# Fitting a nanobody to the RelE toxin

How do you cover a greasy patch of protein when charged groups lie all around it? Burying nonpolar surface pays, but every polar group that loses its water needs a new partner. We meet that problem on the helices and loops of our target, the addiction module toxin RelE from Oenococcus.

Here is the target: MVDNPKFEDIKRADGTSEFFDYLSGLPDKEQAKILSRIKNIEEFGIQIAQQNQWVAYLDDNLYEIRSRVGNSQQREIYFRLERNVYKITHGFIKKTRKTPPKELRHAQEVKKRFLKDWQKQKQSND

And here is our starting nanobody: QVQLVESGGGMVQPGGSLRLSCAASGFTFSDKSMAWVRRAPGKGPEWVSTIFAPADYIYYADSVKGRFTISRDNAKNTLYLQMNSLKPEDTALYYCARKRPGRGGNGQENFGYWGQGTQVTVSS

Backbone model:
């Protein structure tokens, strides 16, 4: 039995995150669509999300969540931390056919920094 | 037209509690993200908390996390802020805010609709 996936943002010391900043800057319909999509992925699981193309592989344990409102295409990059826990690095509005290389590089940097700190925390606690 | 009216402020001693309310009218409250922002004397605006719709995802500034609770009652078009364990640093004019329509992609700031504010003063 696999626990339902749980998506979490990566919080700064002040309690905000890049994901929070992204959501807060979007029109209400786009916010609602993104949050609704994440809820559906958490409810139905990653396999169903992949089958419905709600998510897509990018590179090296990096994926994107997909949604659309009119001509606006929302993207949120994430990675799998462990079994059912997924971390969102950031979001952006996609204006090109391909994910811009800068967004992928940014997600790679955020992932690397998070994993380094997480490993330190894990070793310190054990 | 959009109206936001805050109430529930007052004077309390450190460690005390207050519950702020914000009555909203002139828009469909239930499908809008709402926030609390405060302004301490001599300082600029400081974001306190946001509640998103429709999933009611909630974010807090680290300075208030664990002490403040944002909530909403969509049937009454009312936003709330329960403030517990109040500190002198929480002294400020507290505003209910709604995000500026049509702003997207840039993130971070701008609530285009504000109430008049309600004063919270925490002192011995």
């Amino acid at each position: 039995m696999v626990d339902n996936p749980k998506f979490e943002d990566i919080k700064r010391a002040d309690g905000t995150s890049e994901f929070f900043d992204y959501l807060s800057g979007l029109p209400d319909k786009e916010q609602a669509k993104i949050l609704s999509r994440i809820k559906n992925i958490e409810e139905f699981g990653i396999q169903i999300a992949q089958q419905n193309q709600w998510v897509a592989y990018l590179d090296d344990n990096l994926y994107e969540i997909r949604s659309r409102v009119g001509n606006s295409q929302q993207r949120e990059i994430y990675f799998r931390l462990e079994r059912n826990v997924y971390k969102i690095t950031h979001g952006f509005i996609k204006k090109t056919r391909k994910t811009p290389p800068k967004e992928l590089r940014h997600a790679q940097e955020v992932k690397k920094r998070f994993l380094k700190d997480w490993q330190k925390q894990k070793q310190s606690n054990d | 037209q959009v109206q936001l009216v805050e109430s529930g402020g007052g004077m309390v001693q450190p460690g005390g509690s207050l519950r702020l309310s914000c009555a909203a009218s002139g828009f469909t409250f239930s499908d809008k993200s709402m926030a609390w922002v405060r302004r301490a004397p001599g300082k600029g605006p400081e974001w306190v908390s946001t509640i998103f719709a429709p999933a009611d995802y909630i974010y807090y500034a680290d300075s208030v996390k664990g002490r403040f609770t944002i909530s909403r009652d969509n049937a009454k078009n009312t936003l709330y802020l329960q403030m517990n364990s109040l500190k002198p640093e929480d002294t400020a004019l507290y505003y209910c805010a709604r995000k500026r329509p049509g702003r997207g992609g840039n993130g971070q700031e701008n609530f285009g609709y504000w109430g008049q504010g309600t004063q919270v003063t925490v002192s011995s």

Every structure and binding effect here is a model's prediction, not an experimental finding. Numbering runs sequentially along each chain, without an antibody scheme. Swaps are always in the binder, and we compare each candidate with the baseline, the best design so far.

## K32L, F52Y and G105L

Binder K32 rests against target D28, and G105 grazes target G25. F52, in CDR2, sits among target F20, L23, Q31 and L35.

This candidate is predicted to be a far weaker binder, so the baseline stays. No reliable pose emerges. Perhaps the added hydroxyl suits that largely nonpolar patch poorly, or D28 misses its positive neighbor.

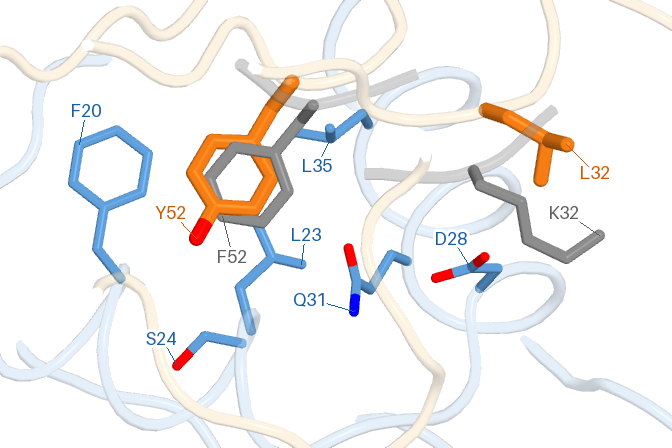
F52Y and K32L near target F20, L23 and D28, with old side chains gray, new ones orange and target residues blue. Each close-up shows one of several predicted models, with close polar atoms joined by dashes; the text counts only contacts that most of the models share.

## D31R, S33R and F52N

In CDR1, D31 skims target D28 and S33 hydrogen-bonds to target Q31, while F52 covers the nonpolar patch.

We flag this trio as probably far looser than the baseline. It has no dependable placement. Asparagine likely gives up aromatic packing, and arginine may crowd serine's spot.

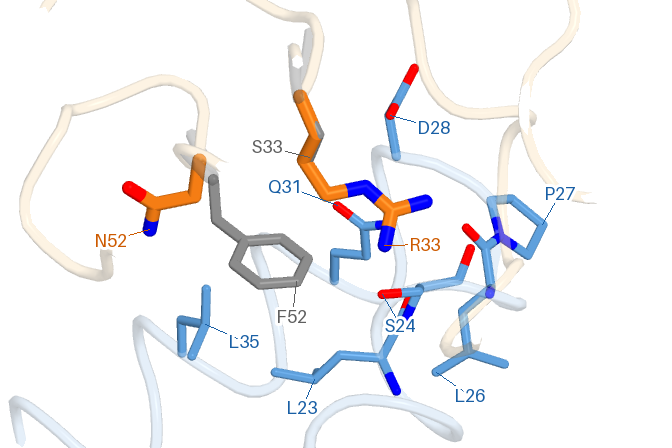
F52N and S33R, overlaid on the baseline pose, near target L23, Q31 and L35.

## Y59I and K99H

Binder Y59 hydrogen-bonds to target D9 and leans on target F20. K99, in CDR3, hydrogen-bonds to the target backbone at S24 and L26.

With these swaps, the predicted hold loosens sharply, leaving no convincing pose. Isoleucine has no hydroxyl and histidine lacks lysine's reach, so both polar anchors may be lost.

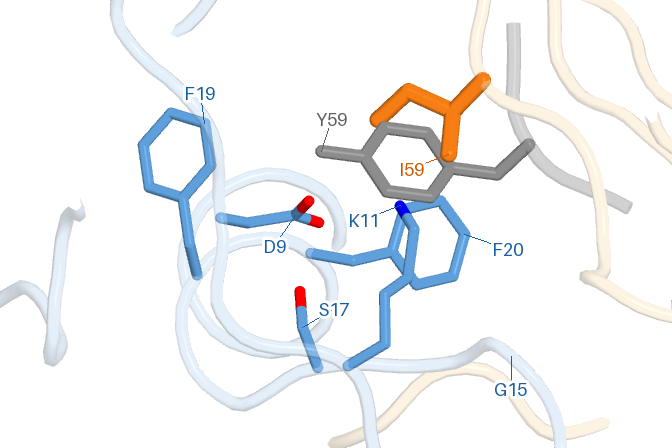
Y59I beside target D9, K11 and F20.

## K32N, R103H and G107I

K32 meets target D28, R103 brushes target G25 and L26, and G107 has no lasting partner.

Should we make these swaps, recognition is expected to deteriorate badly. The pose is too uncertain to read, though removing two positive charges near an acidic stretch could contribute.

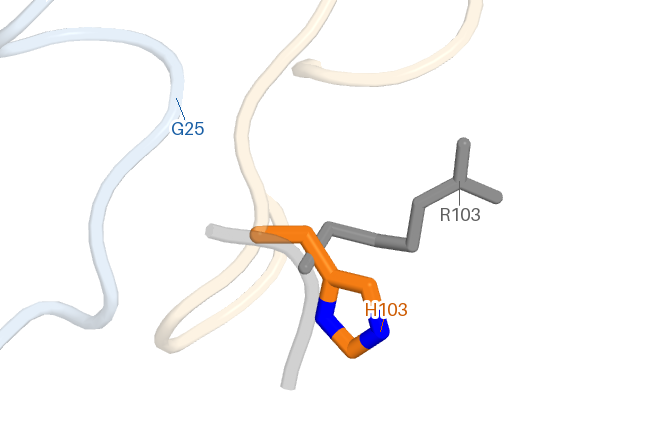
R103H, overlaid on the baseline pose, near target G25.

## D31E and G102M

Binder D31 only just reaches target D28, and G102, in CDR3, makes no consistent contact.

This variant is a much stronger predicted binder and becomes our baseline. E31 still skims D28, and M102 merely grazes target P27. Elsewhere, binder F52 gains target S24, the backbone of binder A53 hydrogen-bonds to target Q31, and binder K99 forms a salt bridge with D28. The benefit looks indirect, and we cannot assign it to either swap.

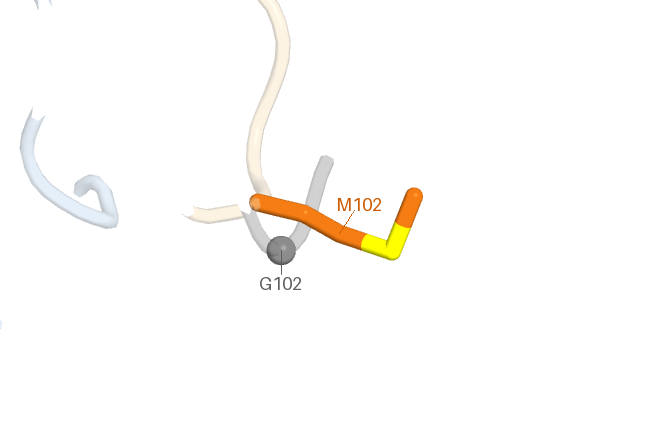
G102M, with no target residue near enough to draw.

## P54A and A55L

These CDR2 neighbors face a target helix, P54 against its A32 and A55 against its L35.

We flag the pair as probably tighter and carry both forward. A54 touches both A32 and L35, while L55 keeps L35. Binder N106 and G107 pick up target D21, although the new A53 bond and K99 salt bridge disappear. Removing proline may let a greasier loop settle against the helix.

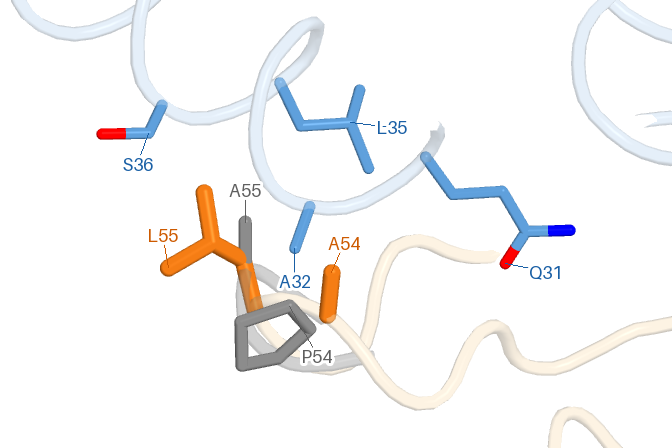
P54A and A55L beside target A32 and L35.

## G107V and E109P

The backbone of G107 now hydrogen-bonds to target D21; E109 has no regular partner.

With these swaps, the modelled hold loosens greatly. Neither new residue keeps a target contact. Binder R103 loses target P27 and its salt bridge to target E30, and binder G104 loses its backbone bond to target G25. Two more restrictive residues plausibly reshape CDR3.

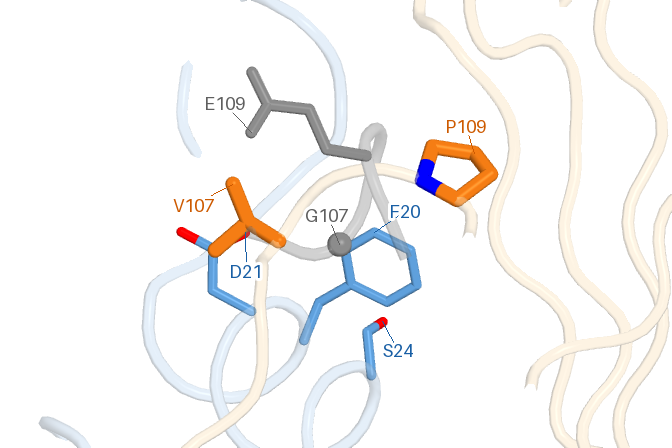
G107V and E109P near target F20, D21 and S24.

## K32R, Y57M and K99S

In this baseline, K32 forms a salt bridge with target D28, Y57 lies against target F19, L23 and L35, and K99 hydrogen-bonds to the backbone of target L26.

Make these swaps, and predicted recognition deteriorates severely, with no trustworthy pose. Serine may be too short to replace lysine, but the other swaps could matter as much.

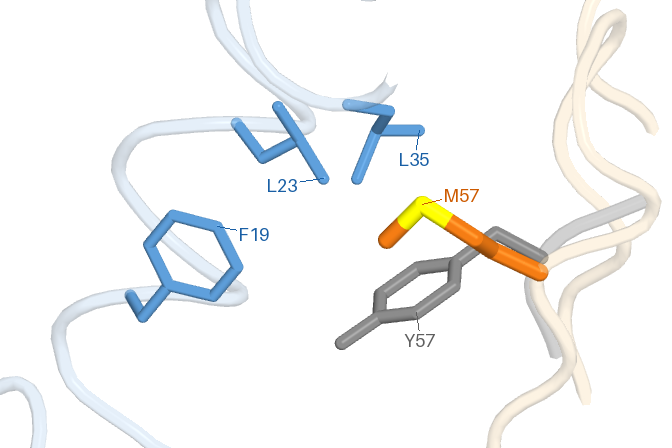
Y57M, overlaid on the baseline pose, near target F19, L23 and L35.

## Y59I, K99Y and G107N

All three original residues make hydrogen bonds to the target: Y59 to D9, K99 to L26 and G107 to D21.

The candidate is computed to be a far weaker binder and cannot be placed reliably. Again positions 59 and 99 change together, so lost polar anchoring is a reasonable guess.

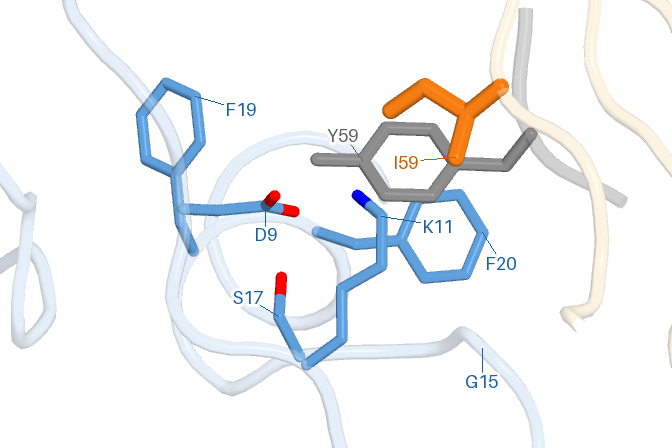
Y59I near target D9, K11 and F20.

## Y59T, K99T and R103N

Besides bonding to D9, Y59 touches target K11 and F20. K99 holds target L26, and R103 meets target P27 and E30.

We flag this set as probably much looser. No clear pose forms. All three replacements are polar but shorter, suggesting that polarity alone cannot replace reach and charge.

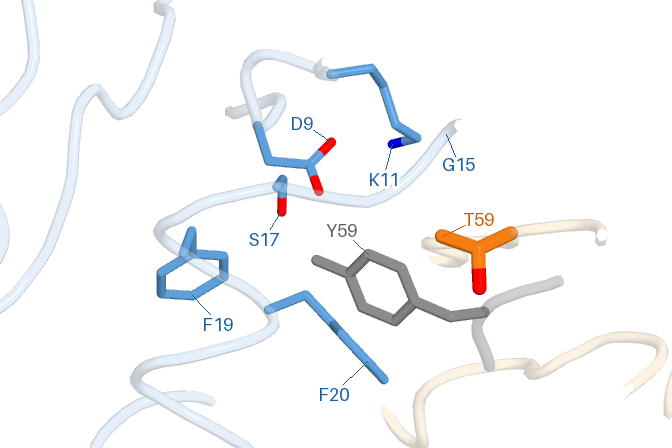
Y59T near target D9, K11 and F20.

## Y57W and N110T

Y57 covers target F19, L23 and L35, while N110 rests on target S24 and hydrogen-bonds to its backbone.

With this pair, the predicted hold loosens. W57 adds target E8, D9 and I38 but gives up L23. T110 scarcely reaches S24, and binder G107 loses its bond to D21. The larger ring may shift the binder, or the missing hydrogen bonds may outweigh the added contacts.

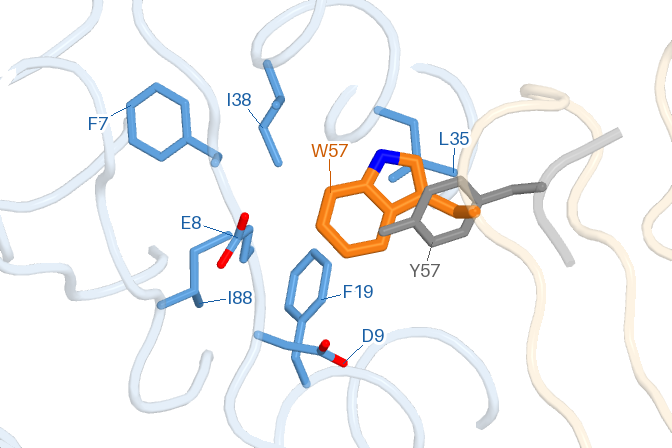
Y57W among target E8, D9, F19, L35 and I38.

## E31S, R103Y and G107P

E31 skims target D28, R103 pairs with target E30, and G107 bonds through its backbone to target D21.

Should these be swapped, we expect recognition to deteriorate steeply. S31 still skims D28. Y103 touches target L26 and P27 and hydrogen-bonds to E30, while P107 rests on D21. Contact survives, but losing a charge pair and glycine's backbone NH is probably costly.

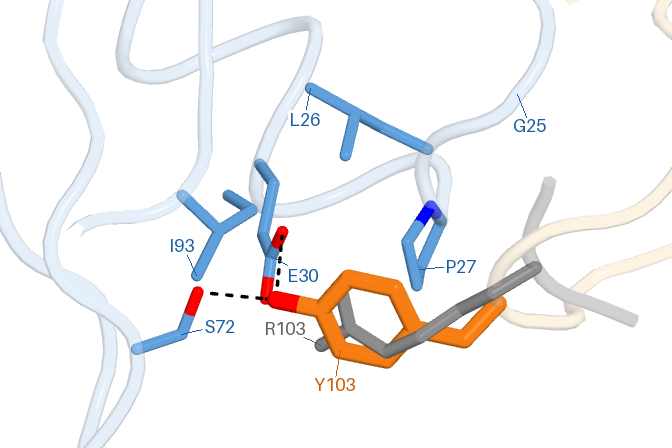
R103Y beside target L26, P27 and E30.

## Y57V, I58T and M102G

Y57 spans target F19, L23 and L35; neither I58 nor M102 has a persistent contact in this baseline.

This variant is a stronger predicted binder, and we keep all three swaps. V57 touches only L35, T58 stays clear, and the restored G102 grazes the target loop from G25 to P27. Binder F52 gains L35, perhaps because valine leaves it room. Evidently methionine at 102 is dispensable in this setting.

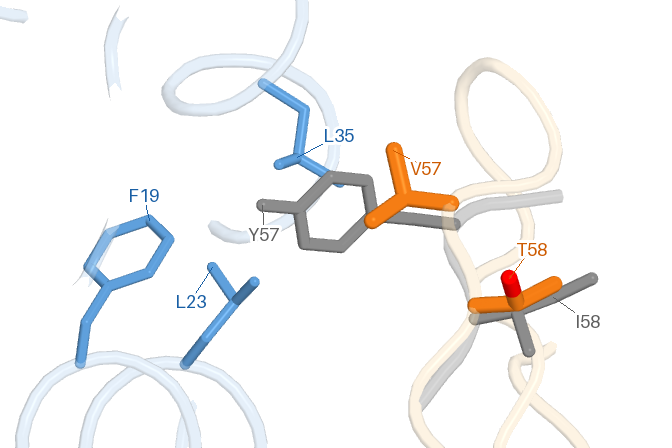
Y57V and I58T near target F19, L23 and L35.

## L55T and Q108L

L55 lies across target L35 and K39, and Q108 lightly brushes target D21.

We flag these swaps as probably far looser. T55 retains only L35, and L108 finds no stable partner. Binder A54 loses L35, and binder R103 loses P27 and E30. Threonine may be too short and polar for this helix, though L108 could also disturb CDR3.

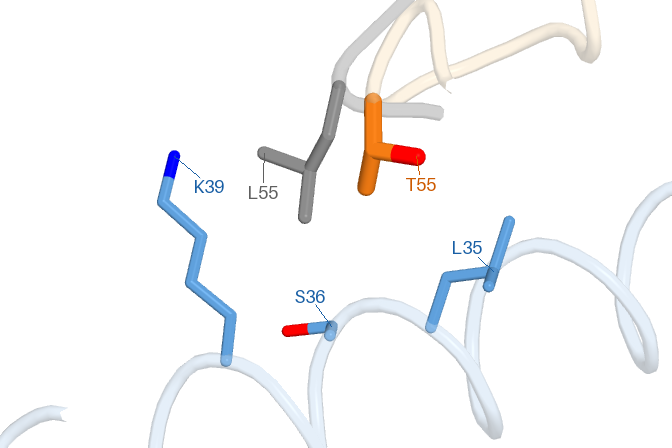
L55T beside target L35, S36 and K39.

## K32R and G104W

K32 pairs with target D28, and G104 bonds backbone to backbone with target G25.

With these swaps, the computed hold loosens drastically, and no credible pose remains. Arginine keeps the charge but changes its geometry, while tryptophan may not fit where two backbones approach so closely.

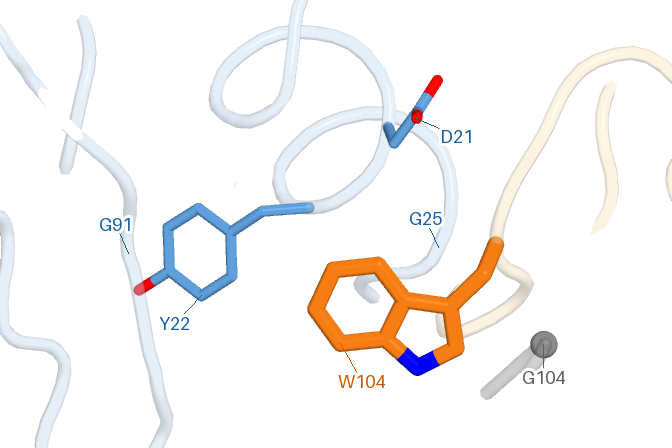
G104W, overlaid on the baseline pose, near target D21, Y22 and G25.

## D31E, P54A, A55L, Y57V and I58T together

Our best design carries these five swaps and is predicted to bind far better than the start.

Its sequence is: QVQLVESGGGMVQPGGSLRLSCAASGFTFSEKSMAWVRRAPGKGPEWVSTIFAALDVTYYADSVKGRFTISRDNAKNTLYLQMNSLKPEDTALYYCARKRPGRGGNGQENFGYWGQGTQVTVSS

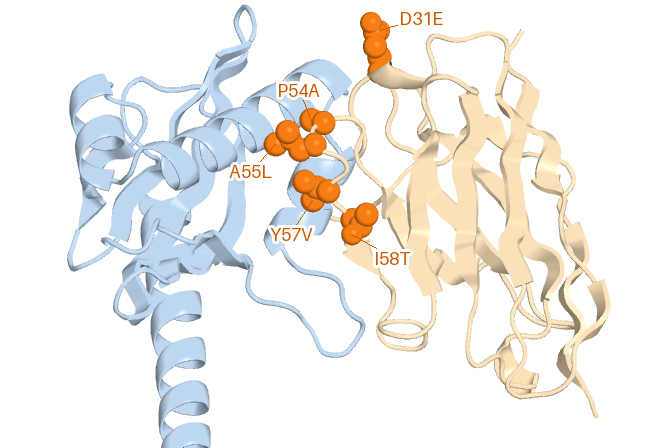
The whole complex, target pale blue and binder pale orange, with side chains that differ from the start as orange spheres.

So what does this target want? The predictions favor a nonpolar center, with binder W47, T50, F52 and Y59 around target F20. Along target L35 they favor aliphatic side chains: alanine at 54, leucine at 55 and a compact valine at 57.

Around that center, they favor well-matched polar partners. Binder K32 and R103 offer positive charges to target D28 and E30, binder S33 and Y59 hydrogen-bond to target Q31 and D9, and binder D62 and G104 meet the target backbone at D14 and G25. The binder's long K99 lies against target S24 and G25.

They disfavor replacing K32, F52, Y59, K99 or R103, and putting bulky or rigid residues in place of glycines 104 and 107. Because the swaps always come in groups, each of those warnings is an inference from combinations.